# Mutating a nanobody against a Listeria DUF4440 domain-containing protein

Target, a DUF4440 domain-containing protein from Listeria: MTSRNNYFYQLEKTHLNAENRTTMDEILNLLDDDFMEFGKSGKKTYKSDYLNITLPADQYEIFDFKSHSLDANSHLTTYTLVNHTTNETTLRSSVWKNRKGSWKLYFHQGTLIKS

Starting nanobody: EVKLVESGGGLVQPGGSLRLSCAASGRISSSNSMGWYRQTPGKQRDLVAGINGGGATNYGDSVKGRFTISRDNTKNTVYLQMNSLKPEDTAVYYCAADDADADGLFRIMYWGQGTQVTVSS

Co-folded model of the target and the binder:
């Protein structure tokens, strides 16, 4: 579904582009209470590890975005992420869950593409 | 393992200058954001200055025009040049670095042990 694919594309962009404290509160609200992430280095991160980001943000670009409905309340996204600030490229996957009409980020994983 | 080592704090008269240094080691590199926060007793840590891997900077409102953050990418070190110091700048200054492993979603902040800056009239 084109509008649903664009919806999840915009959700992925939202958590990548933090510009102020209000935006950071929106990002935190985007996370499921049981959220967990495997970082590109193999580090595990949980919702409780959230930091108030006041340092300057990096510049990101999404490529090859795909989204897949797994069921009525579960959605998978996959994409390539270029970090133009660090010159790193990663593969990304996210699992989203619908919690009473709100889509929450349940799981995220980054895999570093070695150059 | 990440280590942040601050130096350069001390006692200075109002109107004076100090330069703080923070050397980073471990998985923090020139690509990571680093910065300085300060804290007085009973208050939260406040942003003083930050710099990202691309050189973009930000500053707390009370220090703009007086403080300058810079970094030496070859030494993995950030500096805070503090000019026109005021008694209100008296605080413990902490070096901070983010772990951008999640590329902005969840930044784990690493902190140094802090260095005291005292501006006495």
């Amino acid at each position: 579904m084109t509008s649903r694919n664009n919806y999840f594309y915009q959700l992925e962009k939202t958590h990548l582009n933090a510009e102020n404290r209000t935006t950071m509160d929106e990002i935190l609200n985007l996370l499921d209470d049981d959220f967990m992430e495997f970082g590109k280095s193999g580090k595990k991160t949980y919702k409780s590890d959230y930091l108030n980001i006041t340092l300057p943000a990096d510049q990101y670009e999404i490529f090859d975005f795909k989204s897949h409905s797994l069921d009525a309340n579960s959605h998978l996204t996959t994409y390539t992420l270029v970090n133009h600030t660090t010159n790193e490229t990663t593969l990304r996957s996210s699992v989203w869950k619908n919690r009473k009409g709100s889509w929450k980020l349940y799981f995220h994983q980054g895999t570093l593409i070695k150059s | 393992e990440v280590k942040l080592v601050e130096s350069g704090g001390g006692l200075v008269q109002p109107g004076g200058s100090l330069r703080l240094s923070c050397a980073a080691s471990g998985r923090i590199s020139s690509s990571n954001s680093m910065g300085w926060y300060r804290q007085t007793p009973g208050k939260q840590r406040d942003l003083v200055a930050g710099i990202n891997g691309g050189g973009a900077t930000n500053y707390g409102d009370s220090v703009k025009g007086r403080f300058t953050i810079s970094r030496d990418n070859t030494k993995n070190t950030v500096y805070l040049q503090m000019n026109s110091l005021k008694p209100e700048d008296t605080a413990v200054y902490y070096c901070a670095a983010d772990d951008a492993d999640a590329d902005g979603l969840f930044r784990i902040m690493y902190w140094g042990q802090g260095t005291q800056v005292t501006v006495s009239s």

All structures and binding outcomes here were computed, not measured.

## Design 1: L105I and F106I

The verdict on L105I and F106I was improved predicted binding. Both CDR3 positions stayed hydrophobic: I105 kept target H15 and reached L31 and F35, while I106 kept target F35 and Y50 and added T45 and D49. Both gained backbone hydrogen bonds to target E37, perhaps outweighing a lost bond between binder Y37 and target T54. This design became the incumbent.

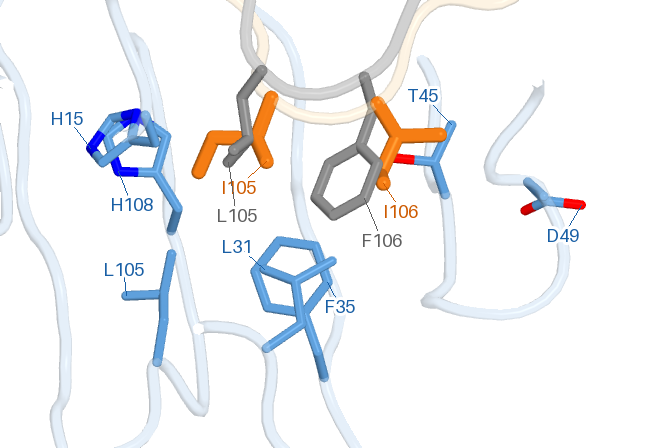
L105I and F106I (old side chains gray, new orange) with target H15, L31, F35 and T45 (blue). Here and below, any dashes link polar atoms that lie close in one sampled model; the text follows the consensus of the predictions, so the two can differ.

## Design 2: N58M and M109D

Introduced into the incumbent, N58M and M109D were a predicted setback for binding. CDR2 position 58 lost its hydrogen bond to the target T54 backbone. CDR3 position 109 traded packing against target I53 and L55 for a salt bridge with K43, possibly a poor exchange here. Neither mutation was kept.

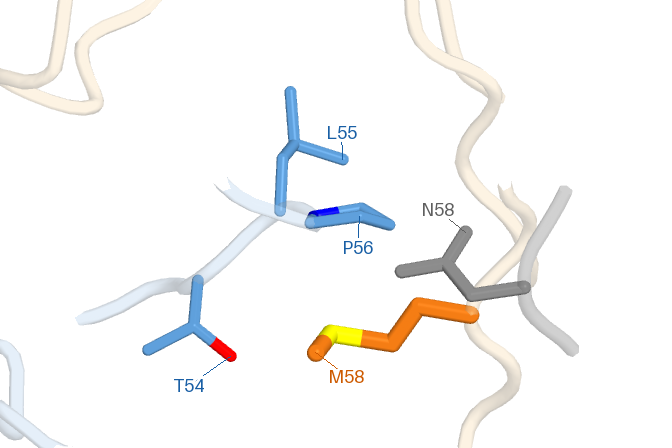
N58M with target T54, L55 and P56.

## Design 3: G50Q, I51T, N52M and I106W

This variant was expected to bind far more weakly than the incumbent and was discarded. Methionine could not donate the hydrogen bond that CDR2's N52 had made to the target A57 backbone, but without a reliable modelled complex, the cause remained open.

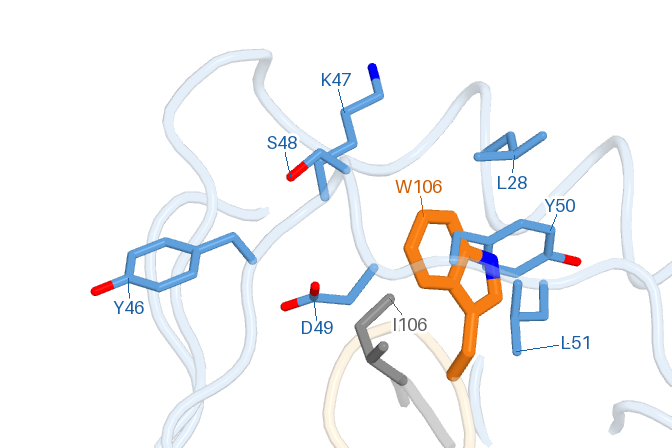
I106W overlaid on the earlier pose, with target D49, Y50 and L51.

## Design 4: N52D and D98P

The computed verdict on N52D and D98P was greatly reduced binding, and the incumbent stayed. No dependable pose emerged. Aspartate also removed the donor facing target A57, while proline may have strained CDR3 near target L55.

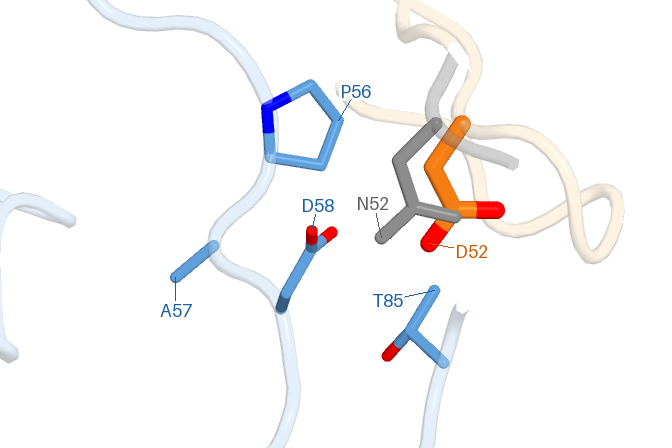
N52D overlaid on the earlier pose, with target P56, A57 and D58.

## Design 5: S33A, N58M, D98A and I106W

Together, these mutations were a predicted improvement for binding. In a shifted pose, W106 left its old patch for target T22, T23 and M24, forming a backbone hydrogen bond with target L51. M58 replaced a hydrogen bond with packing along target T54, L55 and P56, a largely nonpolar stretch suited to methionine. CDR1's A33 still rested on target L55, which A98 only grazed. Binder R107 gained a salt bridge with target E37. All four were carried forward.

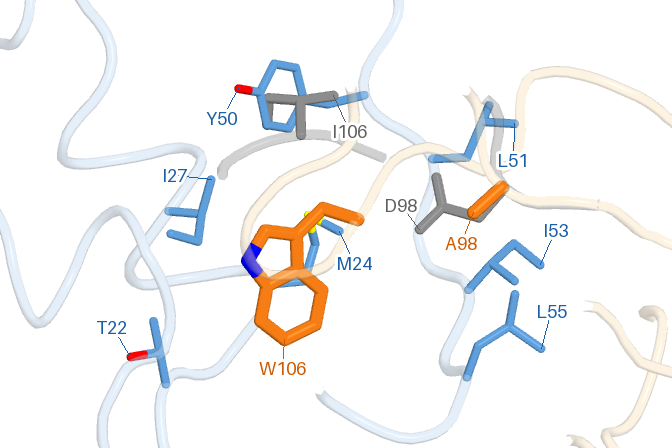
I106W and D98A with target T22, M24 and L55, the old binder overlaid on the new pose.

## Design 6: R27F, A33R, G50N and D101G

Far weaker binding than the incumbent's was predicted for this variant, which could not be placed reliably and was dropped. Binder R27 and D101 had both hydrogen-bonded to target S41, and their replacements lacked polar side chains. Arginine at 33 may also have crowded target L55.

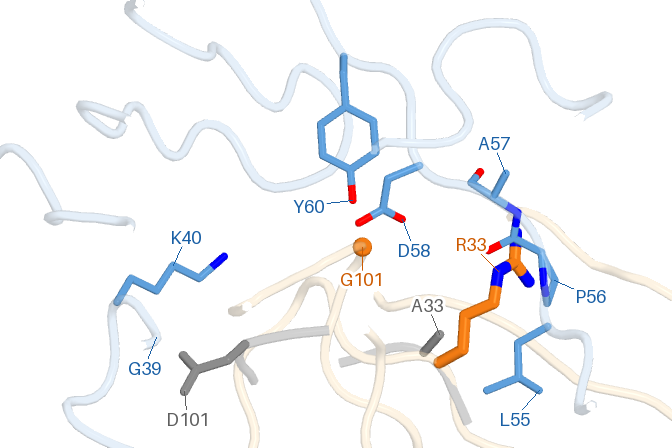
D101G and A33R overlaid on the earlier pose, with target G39, K40 and L55.

## Design 7: A33V, G50N, D103E and I108T

The verdict on these mutations was sharply reduced predicted binding, so none was retained. D103E lengthened a CDR3 side chain that had bridged to target K40 and R92, while I108T added polarity beside target I53 and L55. The pose was too uncertain to assign blame.

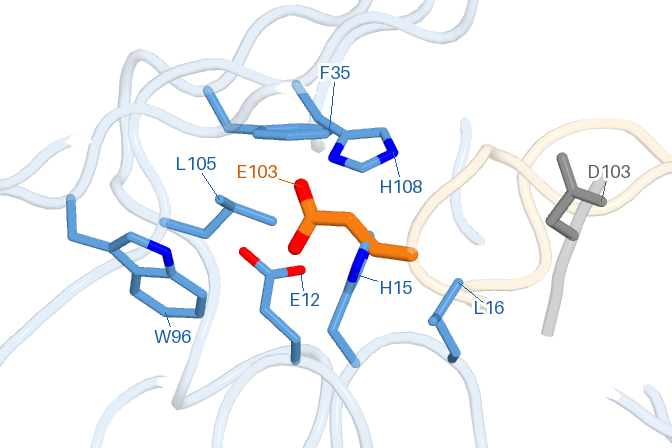
D103E overlaid on the earlier pose, with target E12, H15 and L16.

## Design 8: G35I and G54Q

Introduced together, G35I and G54Q were a large predicted setback and were rejected. These CDR1 and CDR2 glycines had only brushed target L55 and T85, respectively. Larger residues may have lacked room or flexibility, though no trustworthy structure showed this.

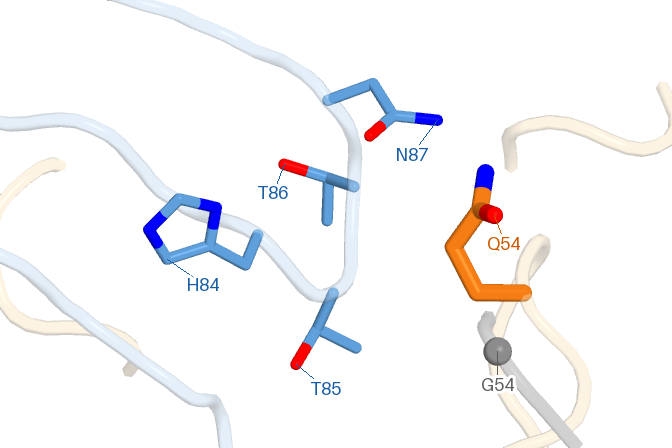
G54Q with target H84, T85 and T86.

## Design 9: G35W, W106S, R107I and M109H

This variant was expected to fall far below the incumbent in binding and was set aside, its pose unresolved. Serine removed the aromatic surface lying against target T22, T23 and M24, and isoleucine could not reproduce R107's salt bridge with target E37. Either loss may have mattered.

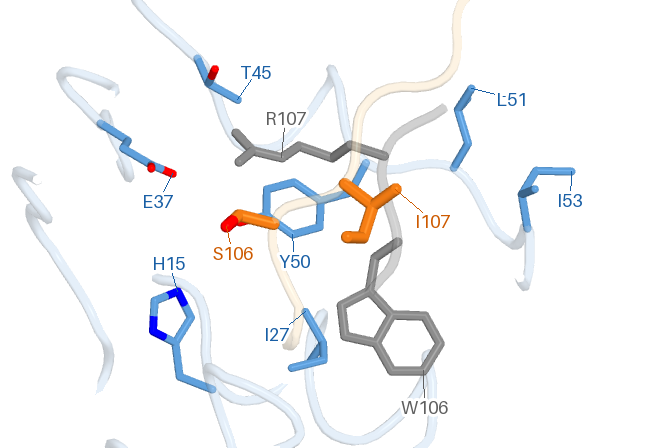
W106S and R107I overlaid on the earlier pose, with target E37, T45 and Y50.

## Design 10: M58I, A98Y, D101W and R107Y

The modelled verdict on this set was greatly reduced binding, leaving design 5 the incumbent. Aromatic rings replaced D101, which had hydrogen-bonded to target K40 and S41, and R107, the partner of target E37. Bulk may have suited those polar sites poorly, but no credible pose was found.

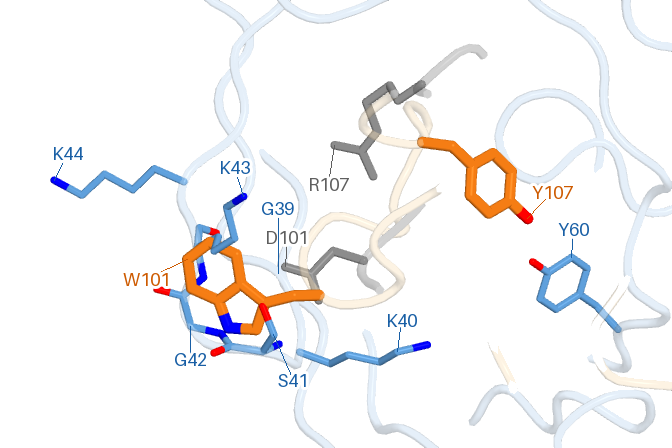
R107Y and D101W overlaid on the earlier pose, with target K40, S41 and K43.

## Design 11: G50P, A100P, W106I and I108V

In combination, these mutations improved predicted binding and gave a new incumbent. The pose shifted, returning I106 to target F35, T45, D49 and Y50 and restoring its backbone bond to E37. P50 laid its nonpolar ring against target L55 and P56. P100 kept the backbone bond to target K40, perhaps while stiffening CDR3. V108 gave up packing on target I53 and L55, so not every mutation necessarily helped.

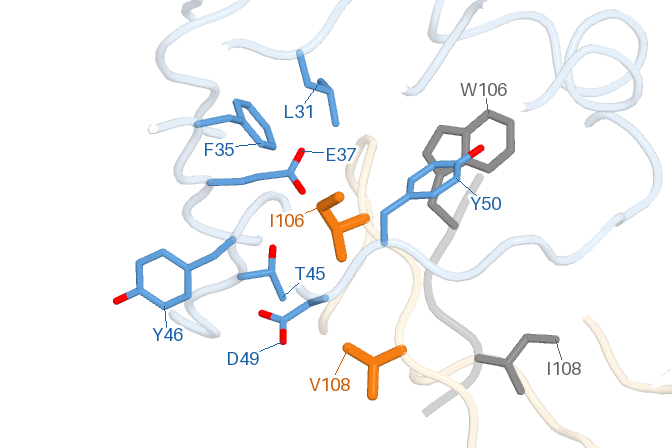
W106I and I108V with target F35, E37 and Y50, the old binder overlaid on the new pose.

## Design 12: A56S and I106V

The A56S and I106V variant was predicted to bind much more weakly than the incumbent and was dropped. CDR2 position 56 still only skimmed target P56. The shorter V106 kept target Y50 and reached M24, but lost F35, T45 and D49. Both backbone bonds to target E37 disappeared, suggesting that the CDR3 mutation mattered more.

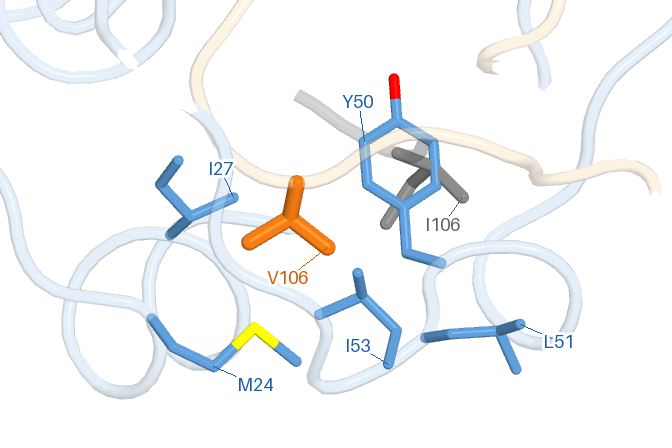
I106V with target M24 and Y50, the old binder overlaid on the new pose.

## Design 13: S29T and M109D

The verdict on S29T and M109D was much reduced predicted binding, and neither was kept. CDR1 position 29 had no lasting target contact before or after. D109 paired with target K43 instead of packing against L51, I53 and L55. The pose also moved, separating binder M58 from target T54 and L55, which plausibly added to the cost.

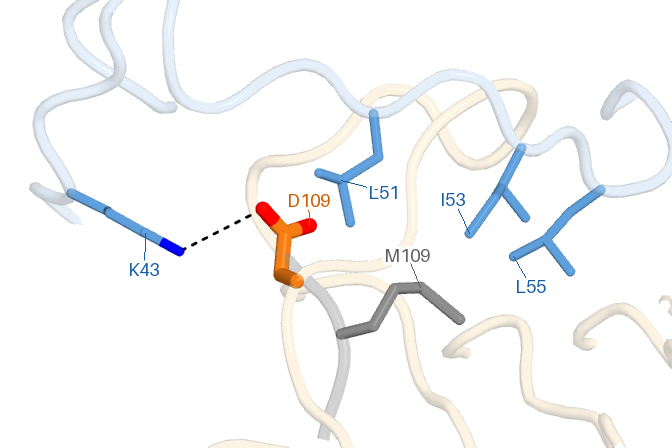
M109D with target K43, L51, I53 and L55.

## Design 14: R107Y and V108E

Added to the incumbent, R107Y and V108E were a major predicted setback and were rejected. Both positions, previously in marginal contact, found partners: Y107 met target L55, and E108 formed a salt bridge with target K43. However, binder P50 and M58 lost target L55, and P100 lost its bond to target K40. The new contacts apparently displaced more useful ones.

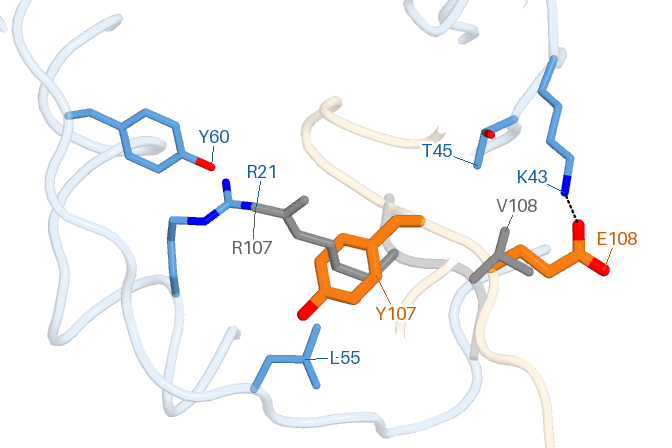
R107Y and V108E with target K43, T45 and L55.

## Design 15: P50G, A102N and M109D

This variant was expected to bind far more strongly than the incumbent and replaced it. Local contacts did not explain why: G50 loosened from target L55 and P56, N102 left target K43, and D109 abandoned hydrophobic packing while scarcely reaching K43. The benefit may have come from the shifted pose, in which binder R27 hydrogen-bonded to target S41 and binder D101 engaged target G39 and G42.

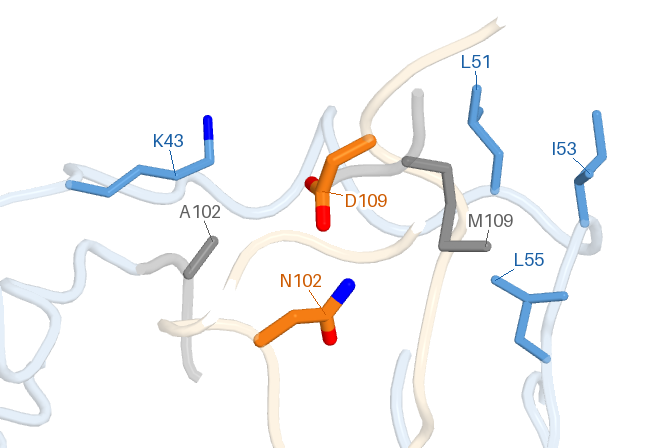
M109D and A102N with target K43, I53 and L55.

## Design 16: I51R, G54S and R107H

The computed verdict on these mutations was greatly reduced binding, so the incumbent stood. R107 had lain against target Y50, which the shorter histidine might not reach. I51 and G54 had hardly contacted the target, and the uncertain pose left their roles unexplained.

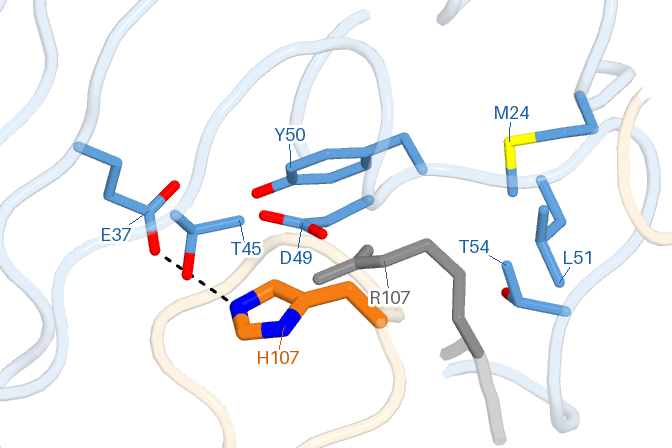
R107H with target E37, T45 and Y50.

## Design 17: A33W and A56I

Introduced as a pair, A33W and A56I were a large predicted setback and were not kept. The alanines had sat beside target L55 and P56, respectively. Crowding was plausible, although no reliable pose confirmed it.

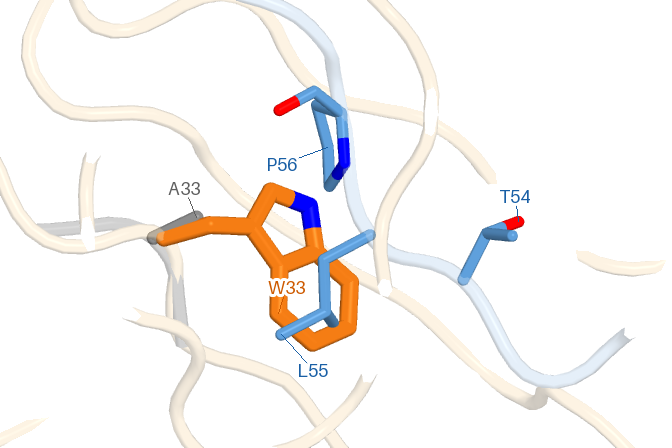
A33W overlaid on the earlier pose, with target T54, L55 and P56.

## The resulting nanobody

Design 15 was best overall, with a confidently modelled interface and far stronger predicted binding than the start. It carried S33A, N58M, D98A, A100P, A102N, L105I, F106I, I108V and M109D.

Final sequence: EVKLVESGGGLVQPGGSLRLSCAASGRISSSNAMGWYRQTPGKQRDLVAGINGGGATMYGDSVKGRFTISRDNTKNTVYLQMNSLKPEDTAVYYCAAADPDNDGIIRVDYWGQGTQVTVSS

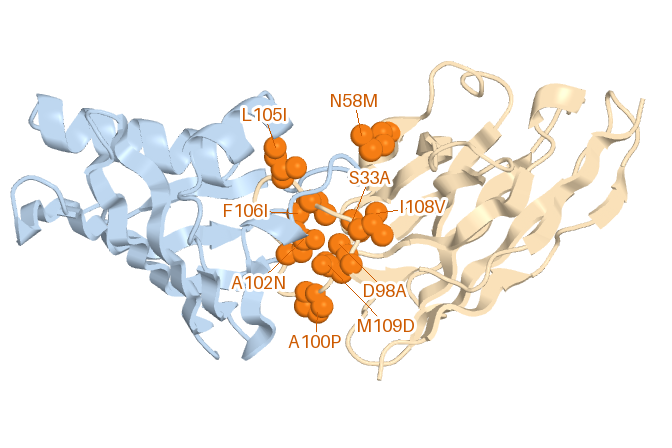
The final complex, with the target pale blue, the binder pale orange and side chains differing from the start as orange spheres.

## What this target wanted from a binder

The predictions favored nonpolar cover over target I53, L55 and P56, supplied by a small A33, a flexible M58 and aliphatic I106 and V108, the last two adding backbone hydrogen bonds. Hydrophobic I105 lay against target M24 and I27.

They also favored keeping the binder's polar anchors: N52's amide at the target A57 backbone, D101's carboxylate at the target loop around S41, and D103's charge against target R92. Every improved design retained R107, which ended against target Y50.

The predictions disfavored designs with larger residues at binder positions 33 and 35, amides at 50, valine or serine at 106, or new salt bridges to target K43 that came with lost packing. Because mutations always arrived in groups, these preferences remained inferences: M109D appeared in two predicted setbacks and in the largest predicted gain.